# Design review: a minibinder for a Myxococcota GNAT family N-acetyltransferase

Target, a GNAT family N-acetyltransferase from Myxococcota: MASYEIRPLQSDDFEDIMRLEEEIFGGDGEPLLGPYYVRLCCDFMQHTCFIARIDGRAAGYLLSFVRDREAYCTTLAVVKEFQGTRVVHKLVQAFMRAIVDEVDACWFTVKEDNLPARAIHAWLGAENVDVRHDFYGPGDERIVSRINRDVLARFKQRYQRMGLLSEGDRALPPPPSAFGRRVQTSGASA

Starting binder: DDELDEAVKKFVKFAEDLLEAYKEEFSSDDDEDEFEKFKKFIEELVKEAKENATPESLRKKLMRN

A model of the two together, with the target as the first chain:
């Protein structure tokens, strides 16, 4: 039975995320995120970004940011061999648990032919609210969907009944580092 | 074609797992109308996958915004 670890990003996940970006998106005509955004996720937006490790190996991630009590989930990615497993659900649950009390809306954009992503957005209770044209360039059309406050409240109530939000949700999130992450070890001493 | 058939089968399984997960997350009696809307939408996506999808679109996941 595989060992699943789902946790917030840490600064040293950067290289694994960059490798997974190339592995999952590099051959398919999708623009890669690039190191600037990934570094921000690992060091400054950690509390709403997640990595999945299966038996110690990085297998998936979810990246998002929050501004003005609204979340935007920018990437959910899982390597091919684990796409038929619970990894996707575990990443999404970790994300939802992190935001249900922090935001009033959560946004997604997605190409119309990305049926798995559209299914996940619908599963989360998102509604299609707009279509953006030329989103990343000419001809790039994206469905815009949004989880509203009432849906977020239902997730929050569900997680509270399951005991998933009590102590963990009330624990202070790691403070954003003003100048990068706080290093607890002098790695050179090991 | 065998590649497409396998990709559609995997998507159908994924969709079925989402329906089951929905019941686990929203199993209160007051959400039956929302479950039926979600189920109908998922059935429409499965139909679209069987009629129009490509193996790449069904296996590549995941969101890129």
């Amino acid at each position: 039975m595989a060992s699943y670890e789902i946790r917030p990003l840490q600064s040293d996940d950067f290289e694994d995320i960059m490798r997974l970006e190339e592995e999952i998106f590099g051959g398919d005509g999708e623009p890669l995120l690039g190191p600037y955004y990934v570094r921000l996720c690992c060091d400054f937006m950690q509390h709403t970004c997640f990595i999945a490790r299966i038996d110690g190996r990085a297998a998936g991630y979810l990246l998002s940011f929050v501004r003005d009590r609204e979340a935007y989930c920018t990437t959910l990615a899982v390597v091919k061999e684990f796409q038929g497993t619970r990894v996707v659900h575990k990443l999404v649950q970790a994300f939802m648990r992190a935001i249900v009390d922090e935001v009033d809306a959560c946004w997604f954009t997605v190409k119309e032919d990305n049926l798995p992503a559209r299914a996940i957005h619908a599963w989360l209770g998102a509604e299609n609210v707009d279509v953006r044209h030329d989103f990343y360039g000419p001809g790039d059309e994206r469905i815009v969907s949004r989880i509203n406050r009432d849906v977020l409240a239902r997730f929050k109530q569900r997680y509270q009944r399951m005991g998933l939000l009590s102590e963990g949700d009330r624990a202070l999130p790691p403070p954003p580092s003003a100048f990068g992450r706080r290093v607890q070890t002098s790695g050179a001493s090991a | 074609d065998d590649e497409l058939d396998e990709a559609v089968k995997k998507f159908v399984k994924f969709a079925e797992d989402l329906l089951e997960a929905y019941k686990e997350e929203f199993s209160s009696d007051d959400d039956e109308d929302e479950f039926e809307k979600f189920k109908k939408f998922i059935e429409e996506l499965v139909k679209e996958a069987k009629e129009n999808a490509t193996p790449e679109s069904l296996r590549k996941k995941l969101m890129r915004n």

Nothing here was measured; all structures and effects on binding are computed predictions.

Step 1. Phe41Trp enlarged a residue in the binder's second helix that rested against target Ala122. The variant showed reduced predicted binding, and the starting design remained the incumbent. Tryptophan reached no new partner, while binder Ala21 lost contact with target Trp123. The extra bulk may have disturbed how the helices sat on the target.

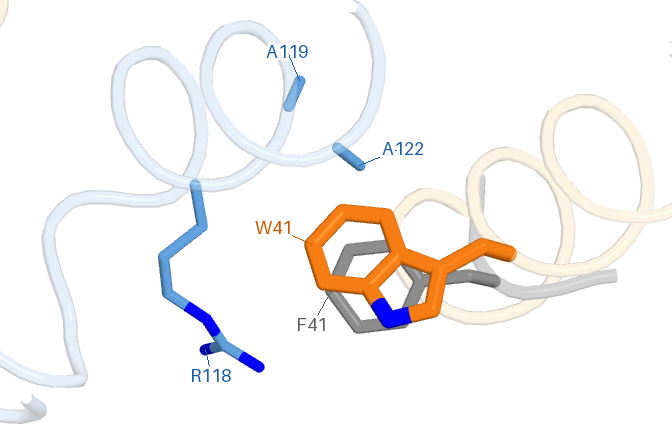
Phe41Trp beside target Arg118, Ala119 and Ala122, with the old side chain gray, the new one orange and the target blue. Dashes in these pictures mark polar contacts in a single prediction; only those that persist from model to model count as bonds in the text.

Step 2. Glu48Asp shortened a second-helix residue that lay against target Leu115 and formed a salt bridge with Arg118, close to the like-charged Glu112. With Asp48 in place, predicted binding fell, and the swap was dropped. Aspartate only grazed Leu115 and made no bridge. Those losses need not have been the cause, since aspartate also tends to destabilize helices.

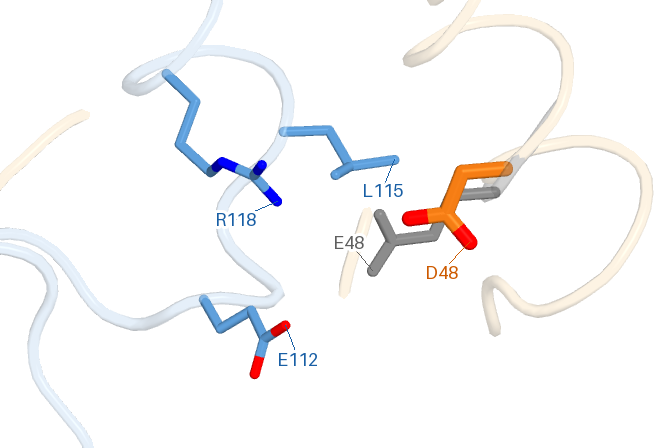
Glu48Asp with target Glu112, Leu115 and Arg118.

Step 3. Tyr22Phe/Leu45Val changed a first-helix contact with target Trp123 and a second-helix contact with target Arg118 and Ala119. Put simply, the pair was predicted to make the binder stick less tightly, and it was discarded. No reliable bound arrangement emerged. Losing tyrosine's hydroxyl or leucine's reach could have mattered, but the two effects could not be separated.

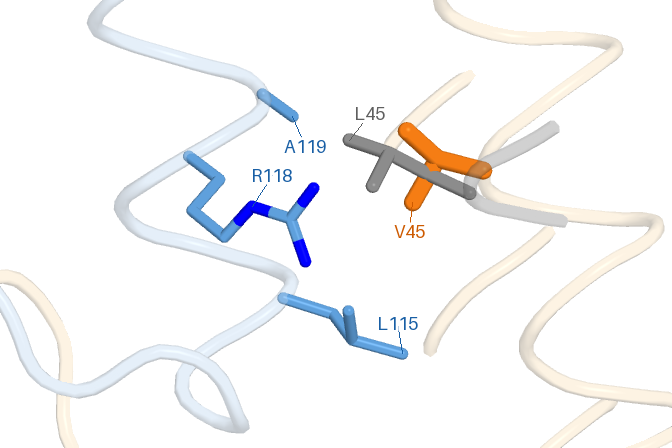
Leu45Val with target Leu115, Arg118 and Ala119.

Step 4. Phe11Val/Lys60His replaced a first-helix ring lying on target Leu115 and Pro116, and a lysine in the binder's C-terminal tail that paired with target Glu30. These swaps hurt predicted binding badly and were not kept. The model could not place the variant with confidence. Valine may have been too small to cover that nonpolar patch, though histidine could share the blame.

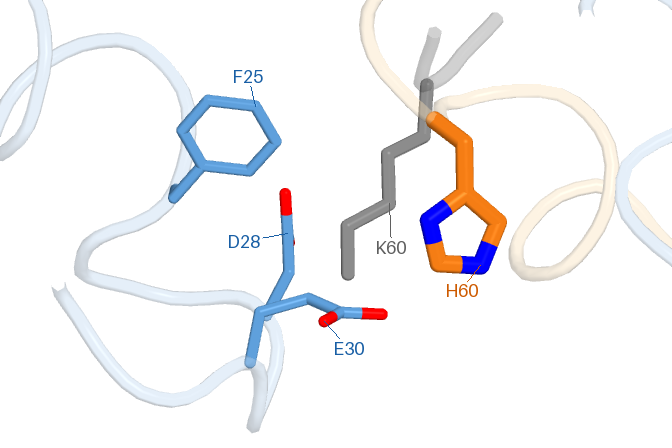
Lys60His, with the variant laid onto the earlier design's pose, near target Phe25, Asp28 and Glu30.

Step 5. Lys60Arg/Met63Phe altered the same lysine and a tail methionine nestled among target Cys73, Leu76, Phe108, Ala117 and His121. Carrying both, the binder was expected to attach more firmly, and it became the incumbent. Arg60 lay against target Gln83 instead of pairing with Glu30. Phe63 kept methionine's contacts, including the backbone hydrogen bond to Leu76, and added target Thr74 and Thr75. A ring plausibly suited this largely nonpolar pocket, but neither swap could be credited alone.

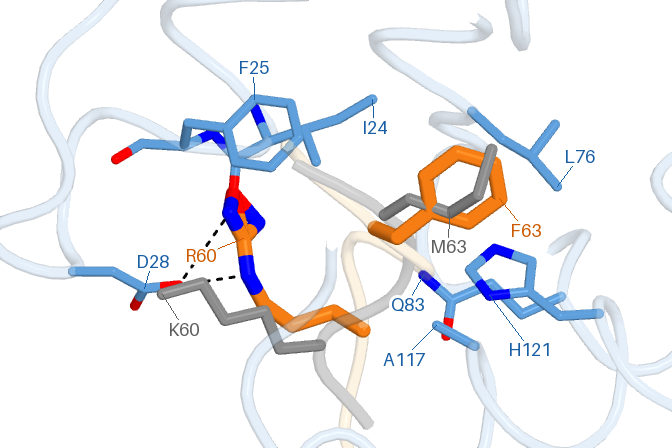
Met63Phe and Lys60Arg with target Ile24, Phe25, Asp28, Leu76, Gln83, Ala117 and His121.

Step 6. Phe41Asp put a small, charged side chain in place of the ring on target Ala122. The variant showed improved predicted binding and took over as incumbent. Aspartate hardly reached Ala122, but contacts appeared elsewhere: binder Tyr22 hydrogen-bonded to target Arg158, binder Glu25 met target Met162, and binder Asp31 formed a salt bridge with target Arg161. Together with step 1, this suggested that less bulk at 41 let the binder settle against the target's helix bearing those residues.

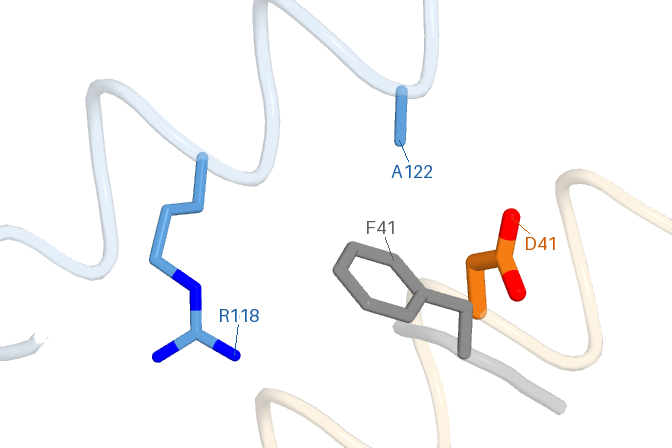
Phe41Asp with target Arg118 and Ala122.

Step 7. Ala21Leu lengthened a first-helix residue that by then touched target His89. With Leu21 in place, predicted binding rose, giving a new incumbent. Leucine contacted both His89 and target Trp123, probably filling space between the two rings that alanine could not. Binder Lys61 also gained target Pro116, while binder Phe63 lost Thr74 and Thr75.

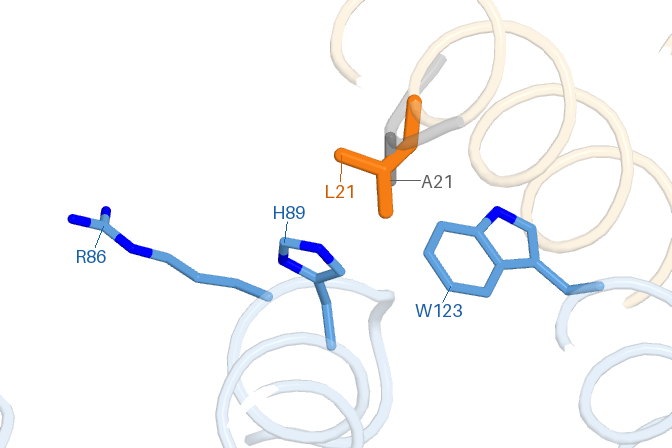
Ala21Leu with target Arg86, His89 and Trp123.

Step 8. Phe63Met restored the original residue in the pocket formed by target Cys73, Leu76, Phe108 and Ala117. In short, the binder was predicted to stick about as before, so Phe63 stayed. Methionine kept those contacts and the backbone bond to Leu76, and also reached target His121. Either large nonpolar residue apparently served. This hinted that Arg60 had contributed in step 5, although the binder had since changed.

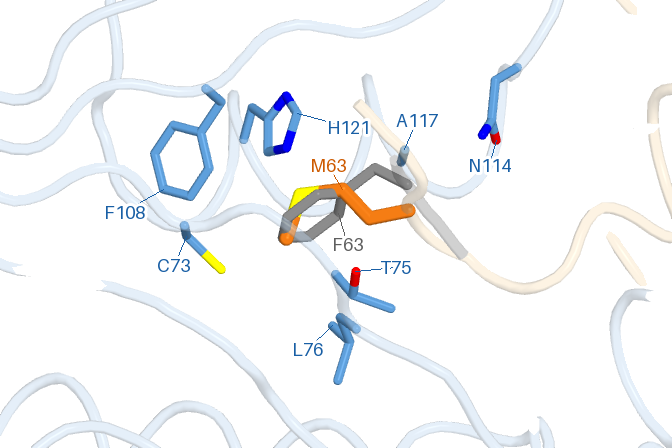
Phe63Met with target Cys73, Thr75, Leu76, Phe108, Asn114, Ala117 and His121.

Step 9. Glu25Lys reversed the charge of a first-helix residue that hydrogen-bonded to target His89 and Gln93 and lay against Met162. The swap did great harm to predicted binding and was rejected. Lysine lost both bonds and only brushed Met162. The site likely needed a hydrogen-bond acceptor, which lysine's side chain is not, and a positive charge may also have been unwelcome in this arginine-rich region of the target.

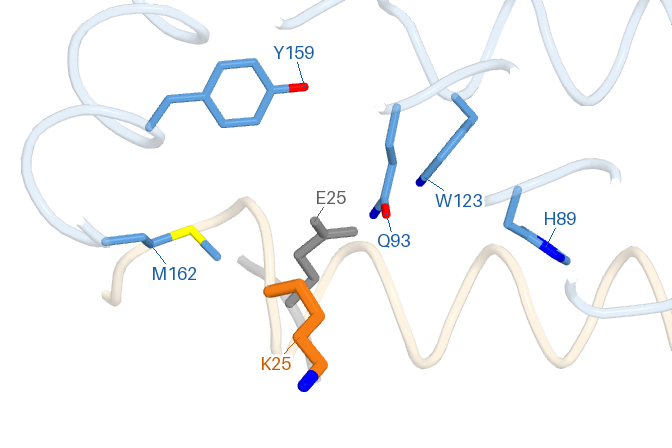
Glu25Lys with target His89, Gln93, Trp123, Tyr159 and Met162.

Step 10. Glu48Leu/Leu62Gly replaced the glutamate paired with target Arg118 and a tail leucine that lay against target Phe25, Leu76, Ala77 and Val78, its backbone bonded to Asn114. Carrying the pair, the binder was expected to attach with about equal firmness, and the incumbent stood. Both new residues made only faint contact. A new salt bridge between binder Glu34 and target Arg158 might have offset the losses, or the old contacts may have contributed little.

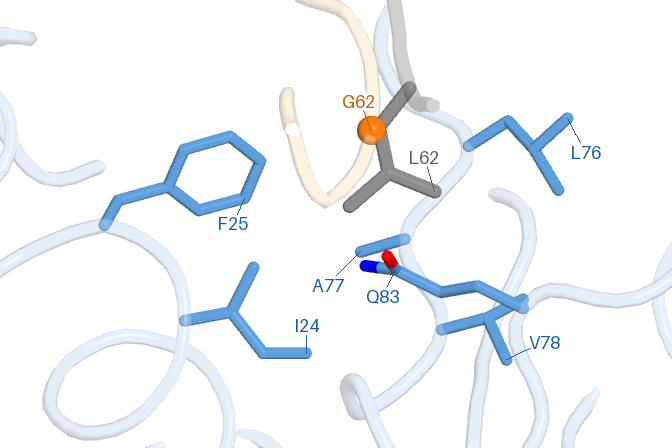
Leu62Gly, from the double swap, with target Ile24, Phe25, Leu76, Ala77, Val78 and Gln83.

Step 11. Leu62Gly alone removed the same leucine from its nonpolar patch. The variant showed essentially unchanged predicted binding and was not adopted. Glycine skimmed the surface, while binder Lys61 picked up target Ile24 and binder Asn65 met target Phe108. The tail may have adjusted to compensate; despite its extensive packing, leucine appeared dispensable.

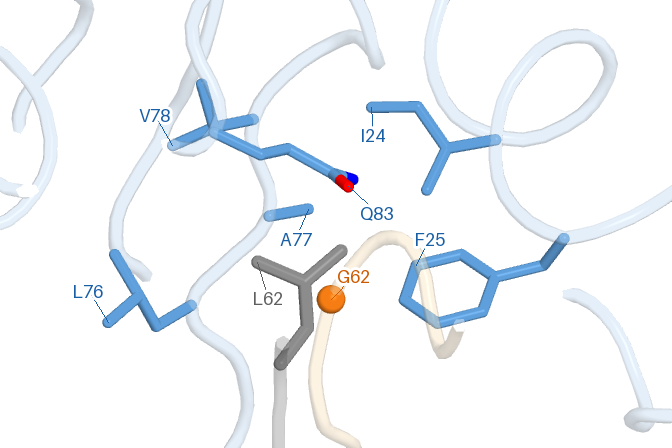
Leu62Gly alone, with target Ile24, Phe25, Leu76, Ala77, Val78 and Gln83.

Step 12. Asn52Lys/Lys61Arg changed a second-helix residue with no lasting target contact, and a tail lysine that touched target Gln83 and Pro116 and hydrogen-bonded to the Gln83 backbone. With both in place, predicted binding stayed level, and neither was retained. Lys52 also made no lasting contact, while Arg61 lightly touched target Ile24, Leu76, Ala77, Val78 and Gln83. The lost hydrogen bond was seemingly not essential.

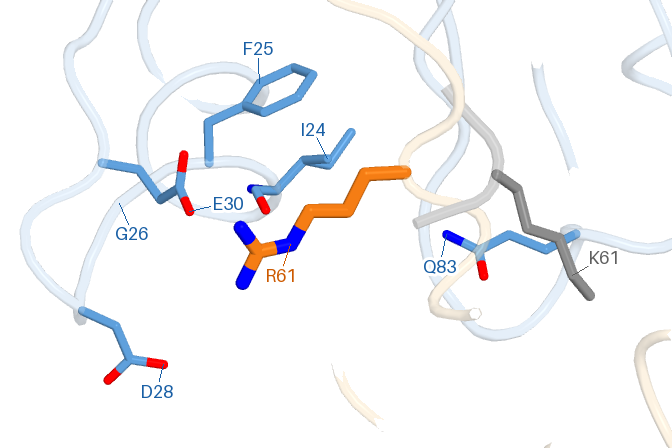
Lys61Arg, with the old binder laid onto the new pose, near target Ile24, Phe25, Gly26, Asp28, Glu30 and Gln83.

Step 13. Leu58Val shortened a third-helix residue resting on target Leu115. Put simply, the binder was predicted to hold on much as before, and Leu58 stayed. Valine grazed Leu115 and Pro116, while binder Ser57 gained a backbone hydrogen bond to Leu115 and binder Asp31 paired with target Arg154. These gains may have balanced the thinner packing.

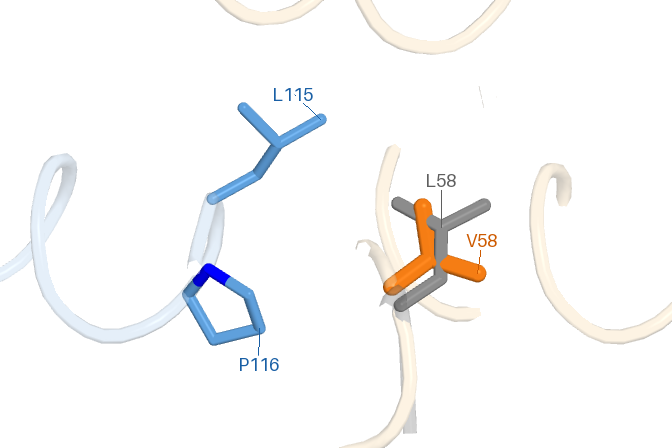
Leu58Val with target Leu115 and Pro116.

Step 14. Glu48Ala cut back the side chain that touched target Leu115 and paired with Arg118 near Glu112. It made no clear difference to predicted binding, and the incumbent remained. Alanine still met Leu115 but lost both the attraction to Arg118 and the repulsion from Glu112, which may have roughly cancelled. The missing salt bridge alone was therefore an unlikely explanation for step 2.

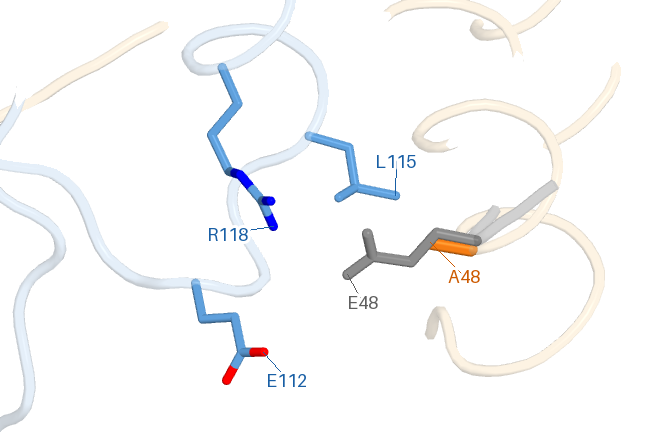
Glu48Ala with target Glu112, Leu115 and Arg118.

Step 15. Glu48Gln removed the charge from that same Arg118 partner while preserving its length. Carrying Gln48, the binder was expected to attach about as firmly, so Glu48 was kept. Glutamine lay against target Leu115 and hydrogen-bonded to Arg118. Every residue tolerated here favors helices more than aspartate, which offered a possible explanation, though aspartate was tried in an earlier design.

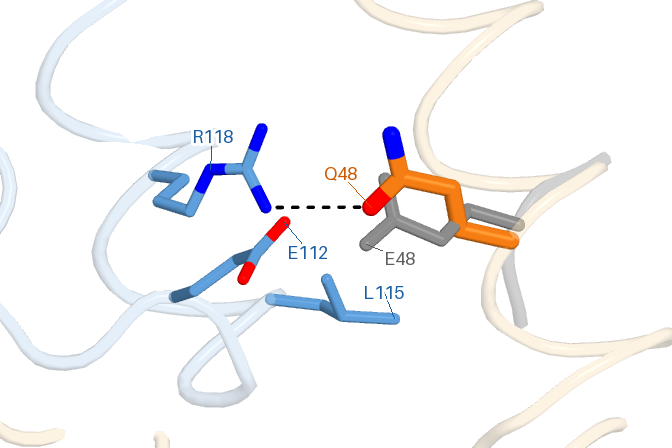
Glu48Gln with target Glu112, Leu115 and Arg118.

The best design overall came from step 7 and carried Ala21Leu/Phe41Asp/Lys60Arg/Met63Phe. Its predicted binding was far better than the starting binder's, and its interface was modelled with confidence.

Final binder: DDELDEAVKKFVKFAEDLLELYKEEFSSDDDEDEFEKFKKDIEELVKEAKENATPESLRRKLFRN

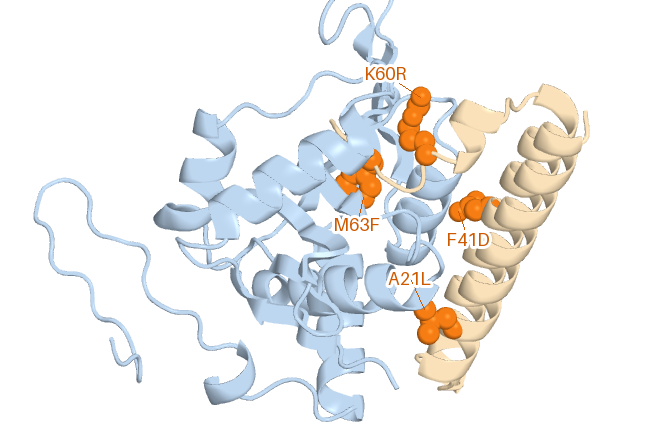
The final complex, with the target pale blue, the binder pale orange and side chains that differ from the start as orange spheres.

The predictions favored nonpolar cover of the target helix running from Leu115 to Trp123. Binder Phe11, Phe14, Leu18, Phe38, Ile42 and Leu45 supplied it, although none was tested alone. Leucine was preferred to alanine at binder position 21, between target His89 and Trp123, and aspartate to an aromatic ring at 41. Among polar contacts, the clearest preference was for binder Glu25 facing target His89 and Gln93. Binder Tyr22, Asp31 and Glu34 engaged the target's cluster of Arg154, Arg158 and Arg161.

In the binder's tail, phenylalanine or methionine at 63 suited the pocket by target Leu76 and Phe108. Binder Arg64 paired with target Glu21, and binder Asn65 made a backbone bond to target Thr74, but neither was varied. Binder positions 48, 52, 58, 61 and 62 tolerated change without gain. The predictions argued against lysine at 25, tryptophan at 41 and aspartate at 48, and against the pairs Tyr22Phe/Leu45Val and, especially, Phe11Val/Lys60His.